Side-chain replacements in a minibinder against a Ferrovibrio PAS domain-containing protein

Our target is a PAS domain-containing protein from Ferrovibrio.

Target sequence: MAVQTWRMNATPQQLVDDARLSHVLSCWQRWRGVQLCPARDDIDPFDLKQLLPNIFMVEAIDDGARFRYVLTGVAVREQLGFELSHRHLDEIFTGEQLNRVTANYRTVMTGYGHYVVQHWSQRGRPIMQFRRLLLPLAADRTRIDAVLGFALYDRLPGHDGRPIDHLHDPVTTTVIAENVIDLAMAEDD

Starting binder sequence: LEELLDRIRKFYDEDIFEFIKRFLKRLFREKGIDPNDPEENKRVAKEQFEGIPRKLDNDEFDELFD

Co-folded model of the target and the binder:
Amino acid sequence: MAVQTWRMNATPQQLVDDARLSHVLSCWQRWRGVQLCPARDDIDPFDLKQLLPNIFMVEAIDDGARFRYVLTGVAVREQLGFELSHRHLDEIFTGEQLNRVTANYRTVMTGYGHYVVQHWSQRGRPIMQFRRLLLPLAADRTRIDAVLGFALYDRLPGHDGRPIDHLHDPVTTTVIAENVIDLAMAEDD
Amino acid sequence: LEELLDRIRKFYDEDIFEFIKRFLKRLFREKGIDPNDPEENKRVAKEQFEGIPRKLDNDEFDELFD
Repeated sequence: MAVQTWRMNATPQQLVDDARLSHVLSCWQRWRGVQLCPARDDIDPFDLKQLLPNIFMVEAIDDGARFRYVLTGVAVREQLGFELSHRHLDEIFTGEQLNRVTANYRTVMTGYGHYVVQHWSQRGRPIMQFRRLLLPLAADRTRIDAVLGFALYDRLPGHDGRPIDHLHDPVTTTVIAENVIDLAMAEDD
Repeated sequence: LEELLDRIRKFYDEDIFEFIKRFLKRLFREKGIDPNDPEENKRVAKEQFEGIPRKLDNDEFDELFD
């Protein structure tokens, strides 16, 4: 799957397909106002409401050499099957998956959004559609040092209703769509 | 405000609650809302917590704002 780049105000169609994704992106845009991206303190949890369980935050360590979870909503934590808070990405992901996830976070650190759709499969059967939107944050409003994440988990017919044991019965991941989002403000404003 | 928030805490996930608590304290400070006014605290907190999913959902929660 080739990575596509969208401009925020020119290619909202893939994100408009789900009202929740569109809402998160709209909130992020409103919170930043005229700045490059929002500060962590600019995030209004009440704009997110029922989406808060699907929110997470990751801080960049050593200018993006490593990344650590600093807040995880319950829906995210339940789908991964263990406590994410204060864990680094390299404690959760390994090999090629770690490389891809790290690269995605580093892209966000340069001022872009990132959006991915994945199917998770077991024994050749898709069991989950995972969608993840990543958006940059700057704790001091000047340098991007954190990432706001929003994750959606939709069971597919192969899912047996039990929590996925990623440690002992890991899934096979297939990327269905991947997009880099150009968050530059429209010049006609 | 602290006493009301302590009673609200059990209804929410810890990470979500701490996130909301920090935001509310900043909102009170920035808007000049008196954190020692029980009726104002109930009004503002009810407006801010409305619609946010709870991990514990029972009638006890709504009674906090009566």

Nothing here is measured in a lab: structures and outcomes alike are computed predictions.

We begin with the starting binder as our template and replace Q with Y at position 48, in helix 3. After this replacement, the predicted affinity for the target is lower. Q48 rests against the target's F46, while the tyrosine version cannot be placed on the target reliably. A large, rigid ring may simply not fit beside F46. We keep the glutamine.

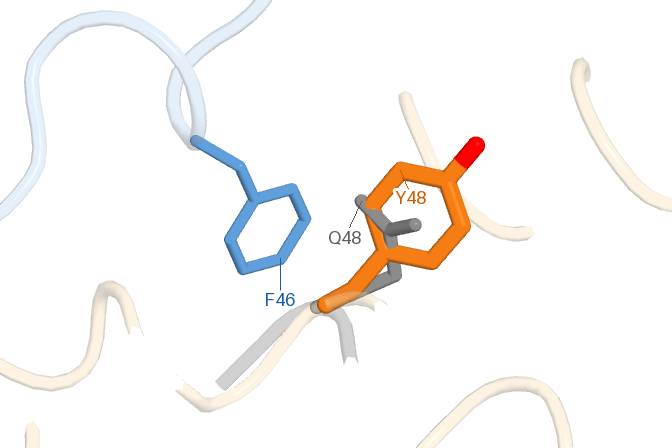
Q to Y at position 48 beside the target's F46, with the old side chain in gray, the new one in orange and target residues in blue. Throughout, dashed lines are the polar contacts of just the one model drawn; the discussion ignores those that don't recur across predictions.

Next comes F to R at position 23, in helix 2. With this replacement, the modelled complex seems about as tightly bound. F23 lies across the target's D44, P45 and F46. Arginine covers the same residues and adds a salt bridge to D44. Nearby, the binder's R22 pairs with the target's D41, but its D15 loses a hydrogen bond to the backbone of the target's T72. Arginine's long stem can apparently stand in for the ring, with gains and losses cancelling, and the template stays.

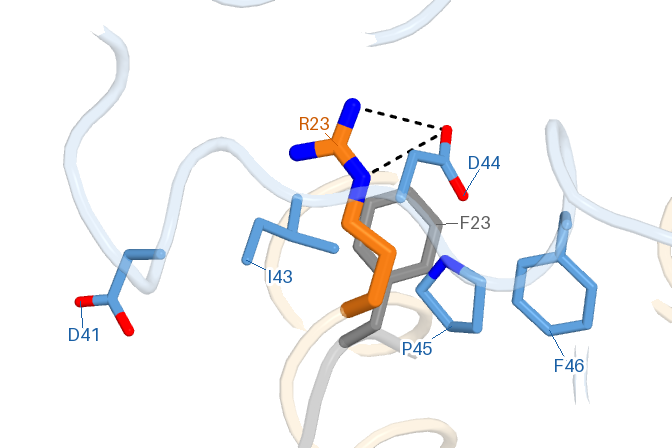
F to R at position 23, with the target's D41, I43, D44, P45 and F46.

Now take two replacements together: F to I at position 19, in helix 2, and P to T at position 53, in a loop. Introducing them into the binder greatly lowers its predicted affinity. F19 sits in a hydrophobic patch formed by the target's I43, P45, L52, M57 and L71, and the binder's P53 leans on the target's Q50 and P53. The candidate has no dependable bound structure. It may lose both the reach of the ring and the stiffness of the proline, but we cannot separate the two effects, and we keep neither change.

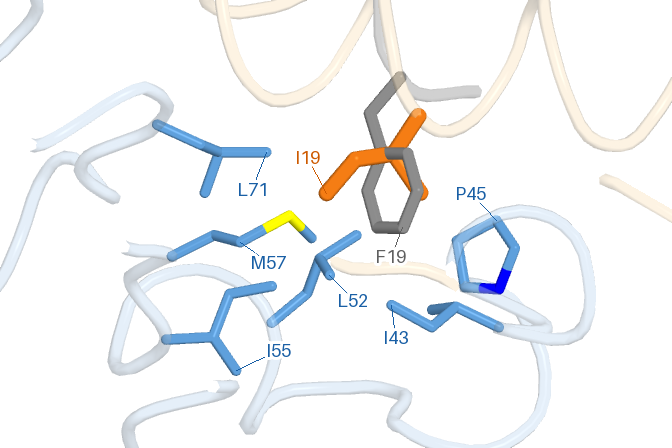
F to I at position 19, among the target's I43, P45, L52, I55, M57 and L71.

After D to L at position 13, in the loop before helix 2, the computed affinity is lower. D13 touches the target's V74 and forms a salt bridge with its R77. Where the leucine would sit is uncertain, but it has no charge to offer an arginine, so the missing bridge is a likely cause. The aspartate stays.

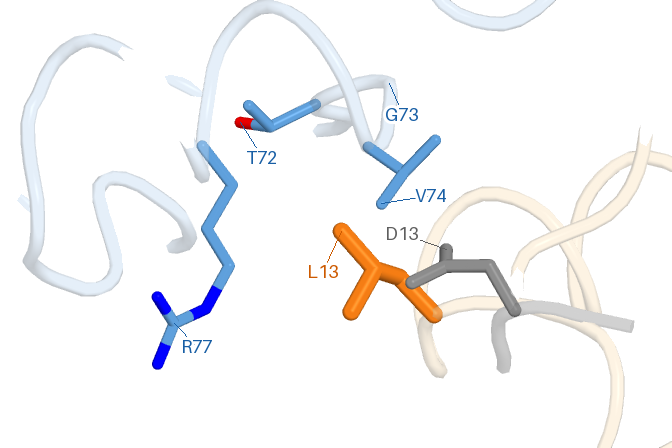
D to L at position 13, near the target's T72, G73, V74 and R77.

With E to D at position 50, in the loop after helix 3, the modelled complex seems just about as tightly bound. Both side chains only graze the target's K49. Shortening this one by a carbon preserves its charge and seems to disturb little, so we leave the template as it is.

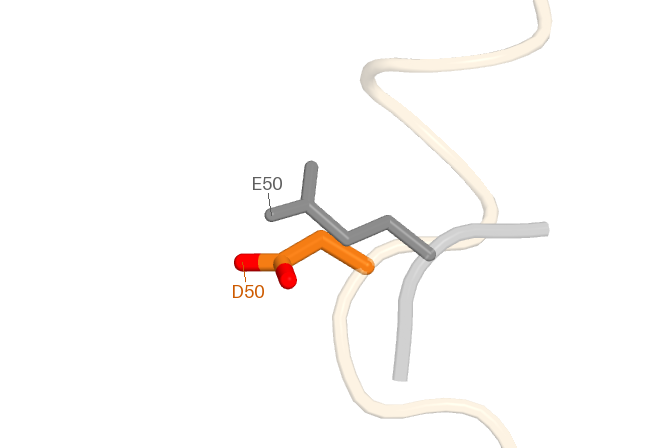
E to D at position 50, with no target residue near enough to be drawn.

Introducing L to F at position 24, in helix 2, lowers the binder's expected affinity. L24 presses against the target's F46, and you might imagine two aromatic rings pairing well there. Yet the candidate finds no clear seat on the target. Perhaps the space suits a leucine and cannot take a broader, flatter side chain. We stay with L24.

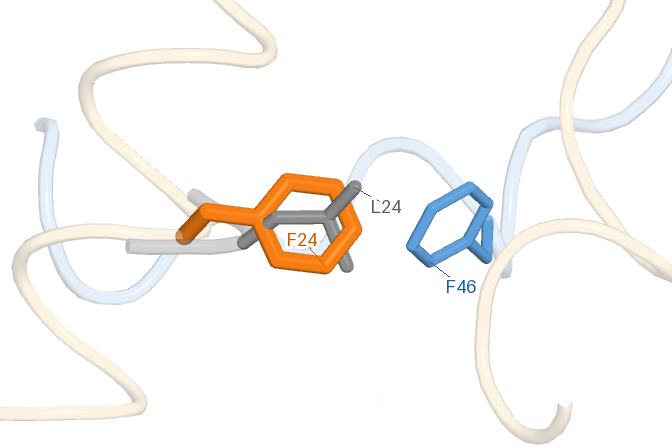
L to F at position 24, next to the target's F46.

Back in the hydrophobic patch, we try F to E at position 19 on its own. After this replacement, the predicted affinity is lower. We have no trustworthy contacts for the glutamate, but the ring it displaces lies among nonpolar target residues such as I43, L52 and L71. Burying a charge there would mean stripping away its water for little in return, which plausibly explains the drop. The template is unchanged.

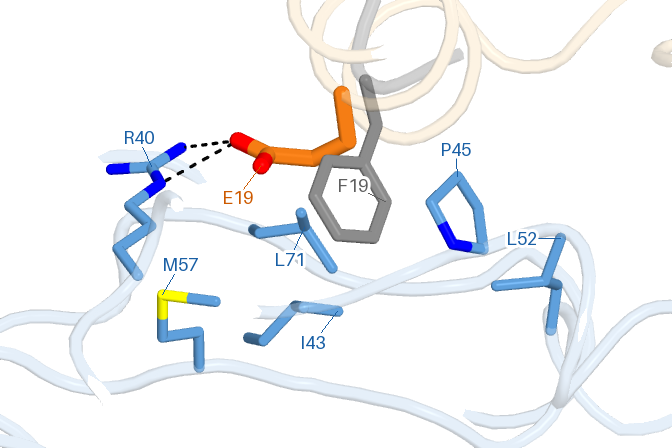
F to E at position 19, with the target's R40, I43, P45, L52, M57 and L71.

With Q to A at position 48, the complex seems about as tightly bound in the prediction. Alanine still reaches the target's F46. Elsewhere, the binder's I16 picks up the target's L71, while its F19 and I52 let go of the target's L52 and K49, respectively. The glutamine's amide therefore looks dispensable here, although removing it brings no clear gain, and Q48 remains.

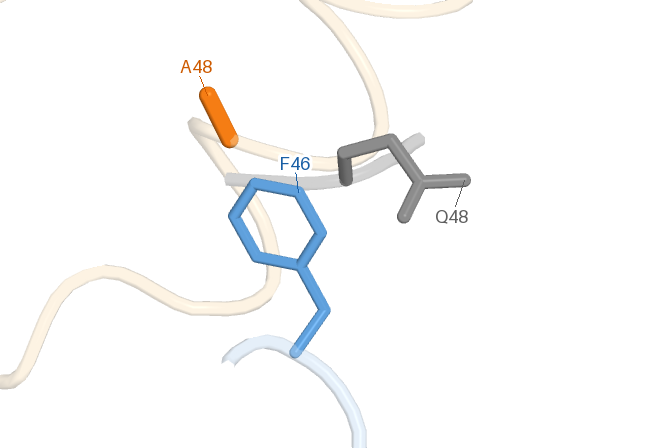
Q to A at position 48, beside the target's F46.

Introducing F to I at position 23 lowers the binder's computed affinity. The phenylalanine covers the target's D44, P45 and F46, and with isoleucine the docking is too uncertain to read. Since arginine is tolerated here, losing the aromatic ring is unlikely to be the whole story. Isoleucine branches right beside the backbone, which may sit awkwardly in this helix or against this surface. We set it aside.

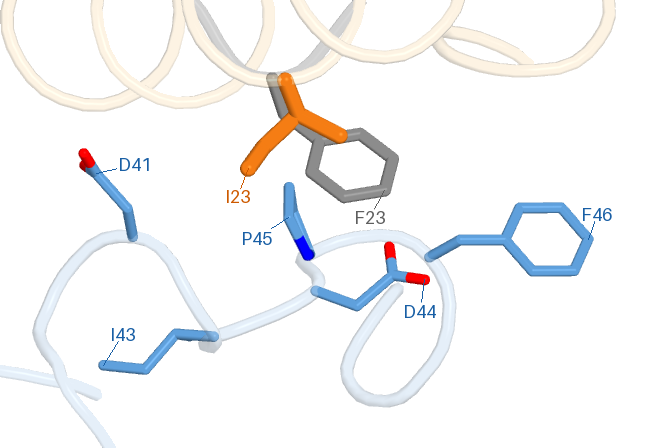
F to I at position 23, facing the target's D41, I43, D44, P45 and F46.

One turn back along helix 2, we have I to L at position 20. After this replacement, the predicted affinity is higher. Both isomers lie against the target's P45 and F46, so the visible differences are elsewhere. The binder's F23 now reaches the target's I43, its Q48 gains a backbone hydrogen bond with the target's K49, and its G51 pairs backbone to backbone with the target's Q50. The bond from the binder's D15 to the target's T72 is lost. Leucine's shape may let the binder settle more closely along this stretch. This candidate becomes the template.

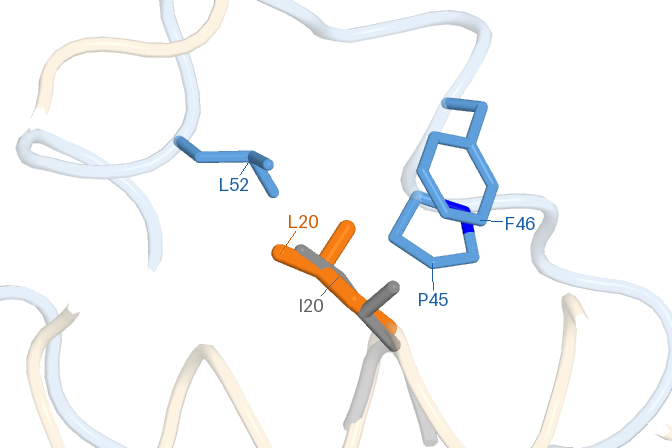
I to L at position 20, with the target's P45, F46 and L52.

On that template, with E to W at position 50, the modelled complex seems far more loosely bound. E50 by now makes a backbone hydrogen bond with the target's K49, and the tryptophan version yields no credible arrangement. A backbone bond needs no particular side chain, so the contacts alone do not explain so large a loss. The bulky ring might distort the loop, or a negative charge near the lysine might matter. We keep E50.

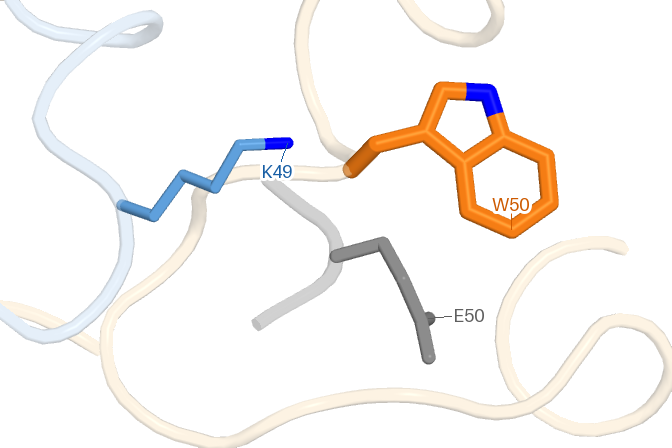
E to W at position 50, near the target's K49.

Introducing Q to L at position 48 lowers the predicted affinity. Leucine still meets the target's F46, but the backbone hydrogen bonds from binder positions 48 and 50 to the target's K49 disappear. The binder's F49 also leaves the target's F46, and its F23 leaves I43. New contacts from the binder's D15 and I16 around the target's L71 and T72 apparently do not compensate. Taken with tyrosine and alanine, this suggests that position 48 accepts a small or flexible polar residue more readily than hydrophobic bulk. Glutamine stays.

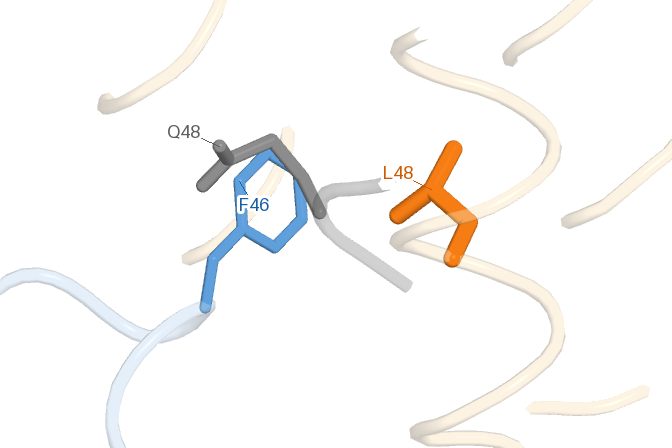
Q to L at position 48 beside the target's F46, with the old binder laid onto the new pose.

After D to E at position 15, early in helix 2, the expected affinity is higher. In the template, D15 hydrogen-bonds to the target's S85 but sits close to the like charge of its E83. Glutamate instead hydrogen-bonds to both the backbone and the side chain of the target's T72 and forms a salt bridge with its R77. The extra carbon seems to carry the charge away from a repulsive neighbor and toward better partners. E15 joins L20 in the template.

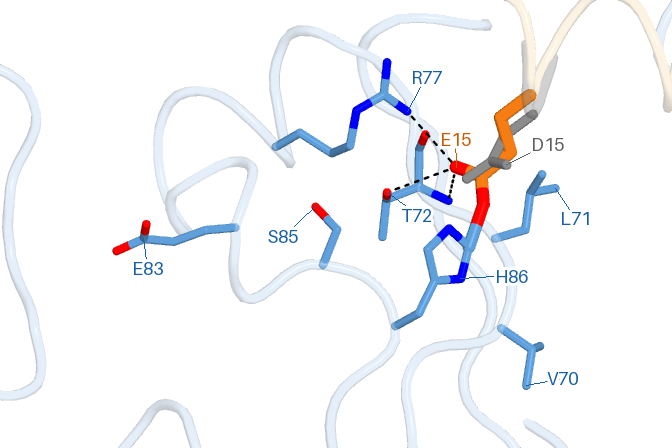
D to E at position 15, with target residues including L71, T72, R77, E83 and S85.

Now consider F to W at position 19 together with F to G at position 23. With this pair, the modelled complex seems more tightly bound. Tryptophan keeps the contacts with the target's I43, P45 and L71, exchanges M57 for L52 and I55, and hydrogen-bonds to the backbone of I43, which a phenylalanine ring cannot do. Glycine gives up the packing of F23 along the target's I43 to F46 and only brushes F46. The binder's E15 also comes to rest against the target's R77. Removing one ring may make room for the larger one a turn away, but neither replacement is tested alone, so the credit belongs to the pair. Both enter the template.

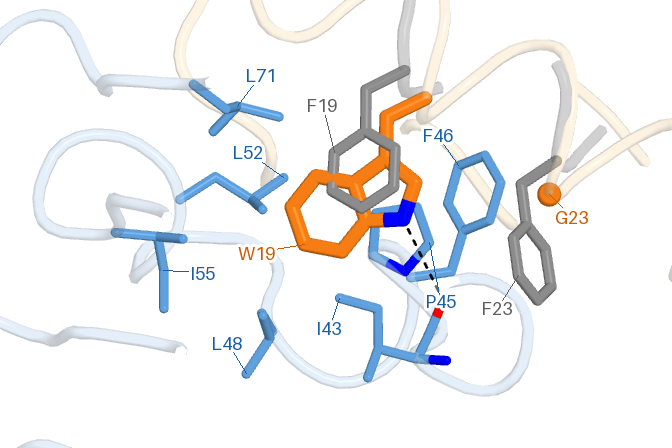
F to W at position 19 and F to G at position 23, with the target's I43, P45, F46, L48, L52, I55 and L71.

Introducing E to D at position 15 and R to K at position 26, both in helix 2, keeps the predicted affinity about where it is. Lysine preserves arginine's hydrogen bond to the backbone of the target's D41. Aspartate holds on to the target's S85 and touches L71, but it loses T72 and R77 and again lies near E83. The binder's I16 also slips off the target's L52. The contacts do not explain the even result, and the advantage of glutamate may depend on its surroundings. We retain E15 and R26.

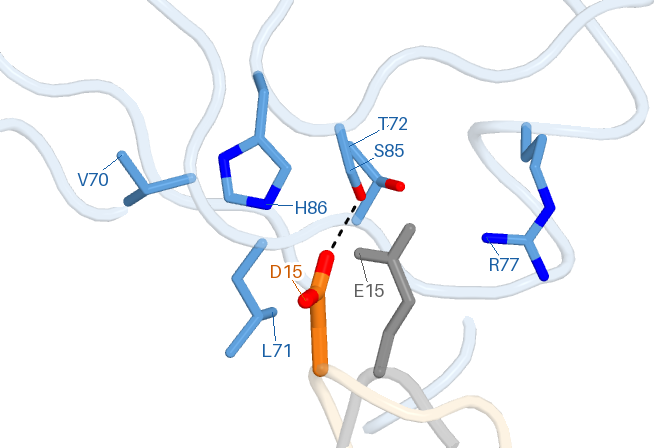
E to D at position 15, with the target's V70, L71, T72, R77, S85 and H86.

After W to R at position 19 and E to A at position 50, the computed affinity is far lower. In the template, W19 fills the hydrophobic patch and E50 makes its backbone hydrogen bond with the target's K49. No reliable complex emerges for the candidate. A charge in the patch is a natural suspect, given the result with glutamate at position 19, though the alanine may contribute too. Neither is carried forward.

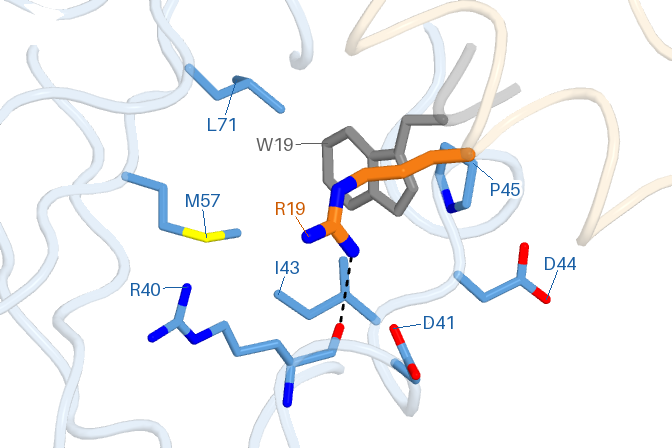
W to R at position 19, among target residues including D41, I43, P45, M57 and L71.

With P to Y at position 53, the predicted complex seems far more loosely bound. The binder's proline nestles against the target's Q50 and P53, whereas the tyrosine's placement is unresolved. Proline is compact and restricts the backbone, so it may both fit this surface and shape the loop that runs along it. That would also agree with the earlier pair containing threonine here. The proline stays.

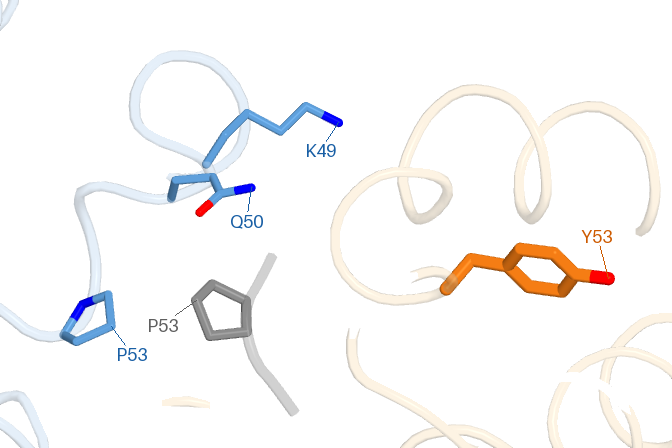
P to Y at binder position 53 near the target's K49, Q50 and P53, with the variant laid onto the earlier design's pose.

The best design of the series is therefore the template carrying E15, W19, L20 and G23. It is predicted to bind far better than the starting binder, and its interface is modelled with confidence.

Final binder sequence: LEELLDRIRKFYDEEIFEWLKRGLKRLFREKGIDPNDPEENKRVAKEQFEGIPRKLDNDEFDELFD

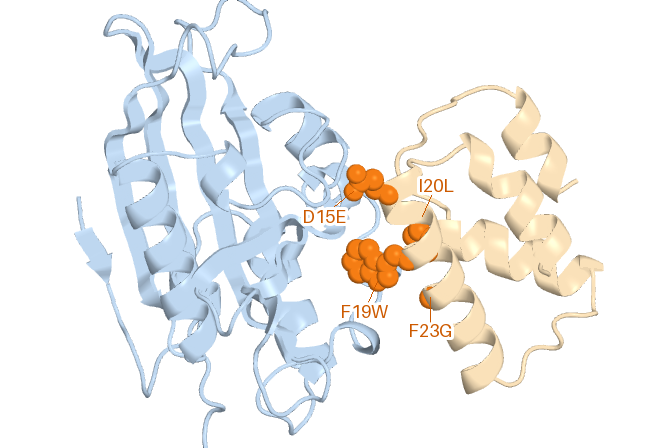
The whole final complex, with the target in pale blue, the binder in pale orange and the side chains that differ from the start as orange spheres.

So what does this target want from a binder? At the center, the predictions favor a large aromatic residue at position 19, set against the target's I43, P45, L52, I55 and L71, with tryptophan accompanied by glycine at 23 the best combination tried. Around the target's F46, they favor leucines at 20 and 24 and glutamine or alanine at 48, while the binder's I16, F49 and I52 complete the hydrophobic contact.

At one edge, they favor acidic residues facing the target's R77: aspartate at 13 and, less consistently, the longer glutamate at 15. Arginine or lysine at 26 can reach the backbone of the target's D41. Along the target's K49 and Q50, they favor a loop that makes backbone hydrogen bonds, with an acidic residue at 50 and proline at 53. The choices they disfavor are a charge at 19, isoleucine at 23, leucine in place of the acid at 13, and added hydrophobic bulk at 24, 48, 50 or 53.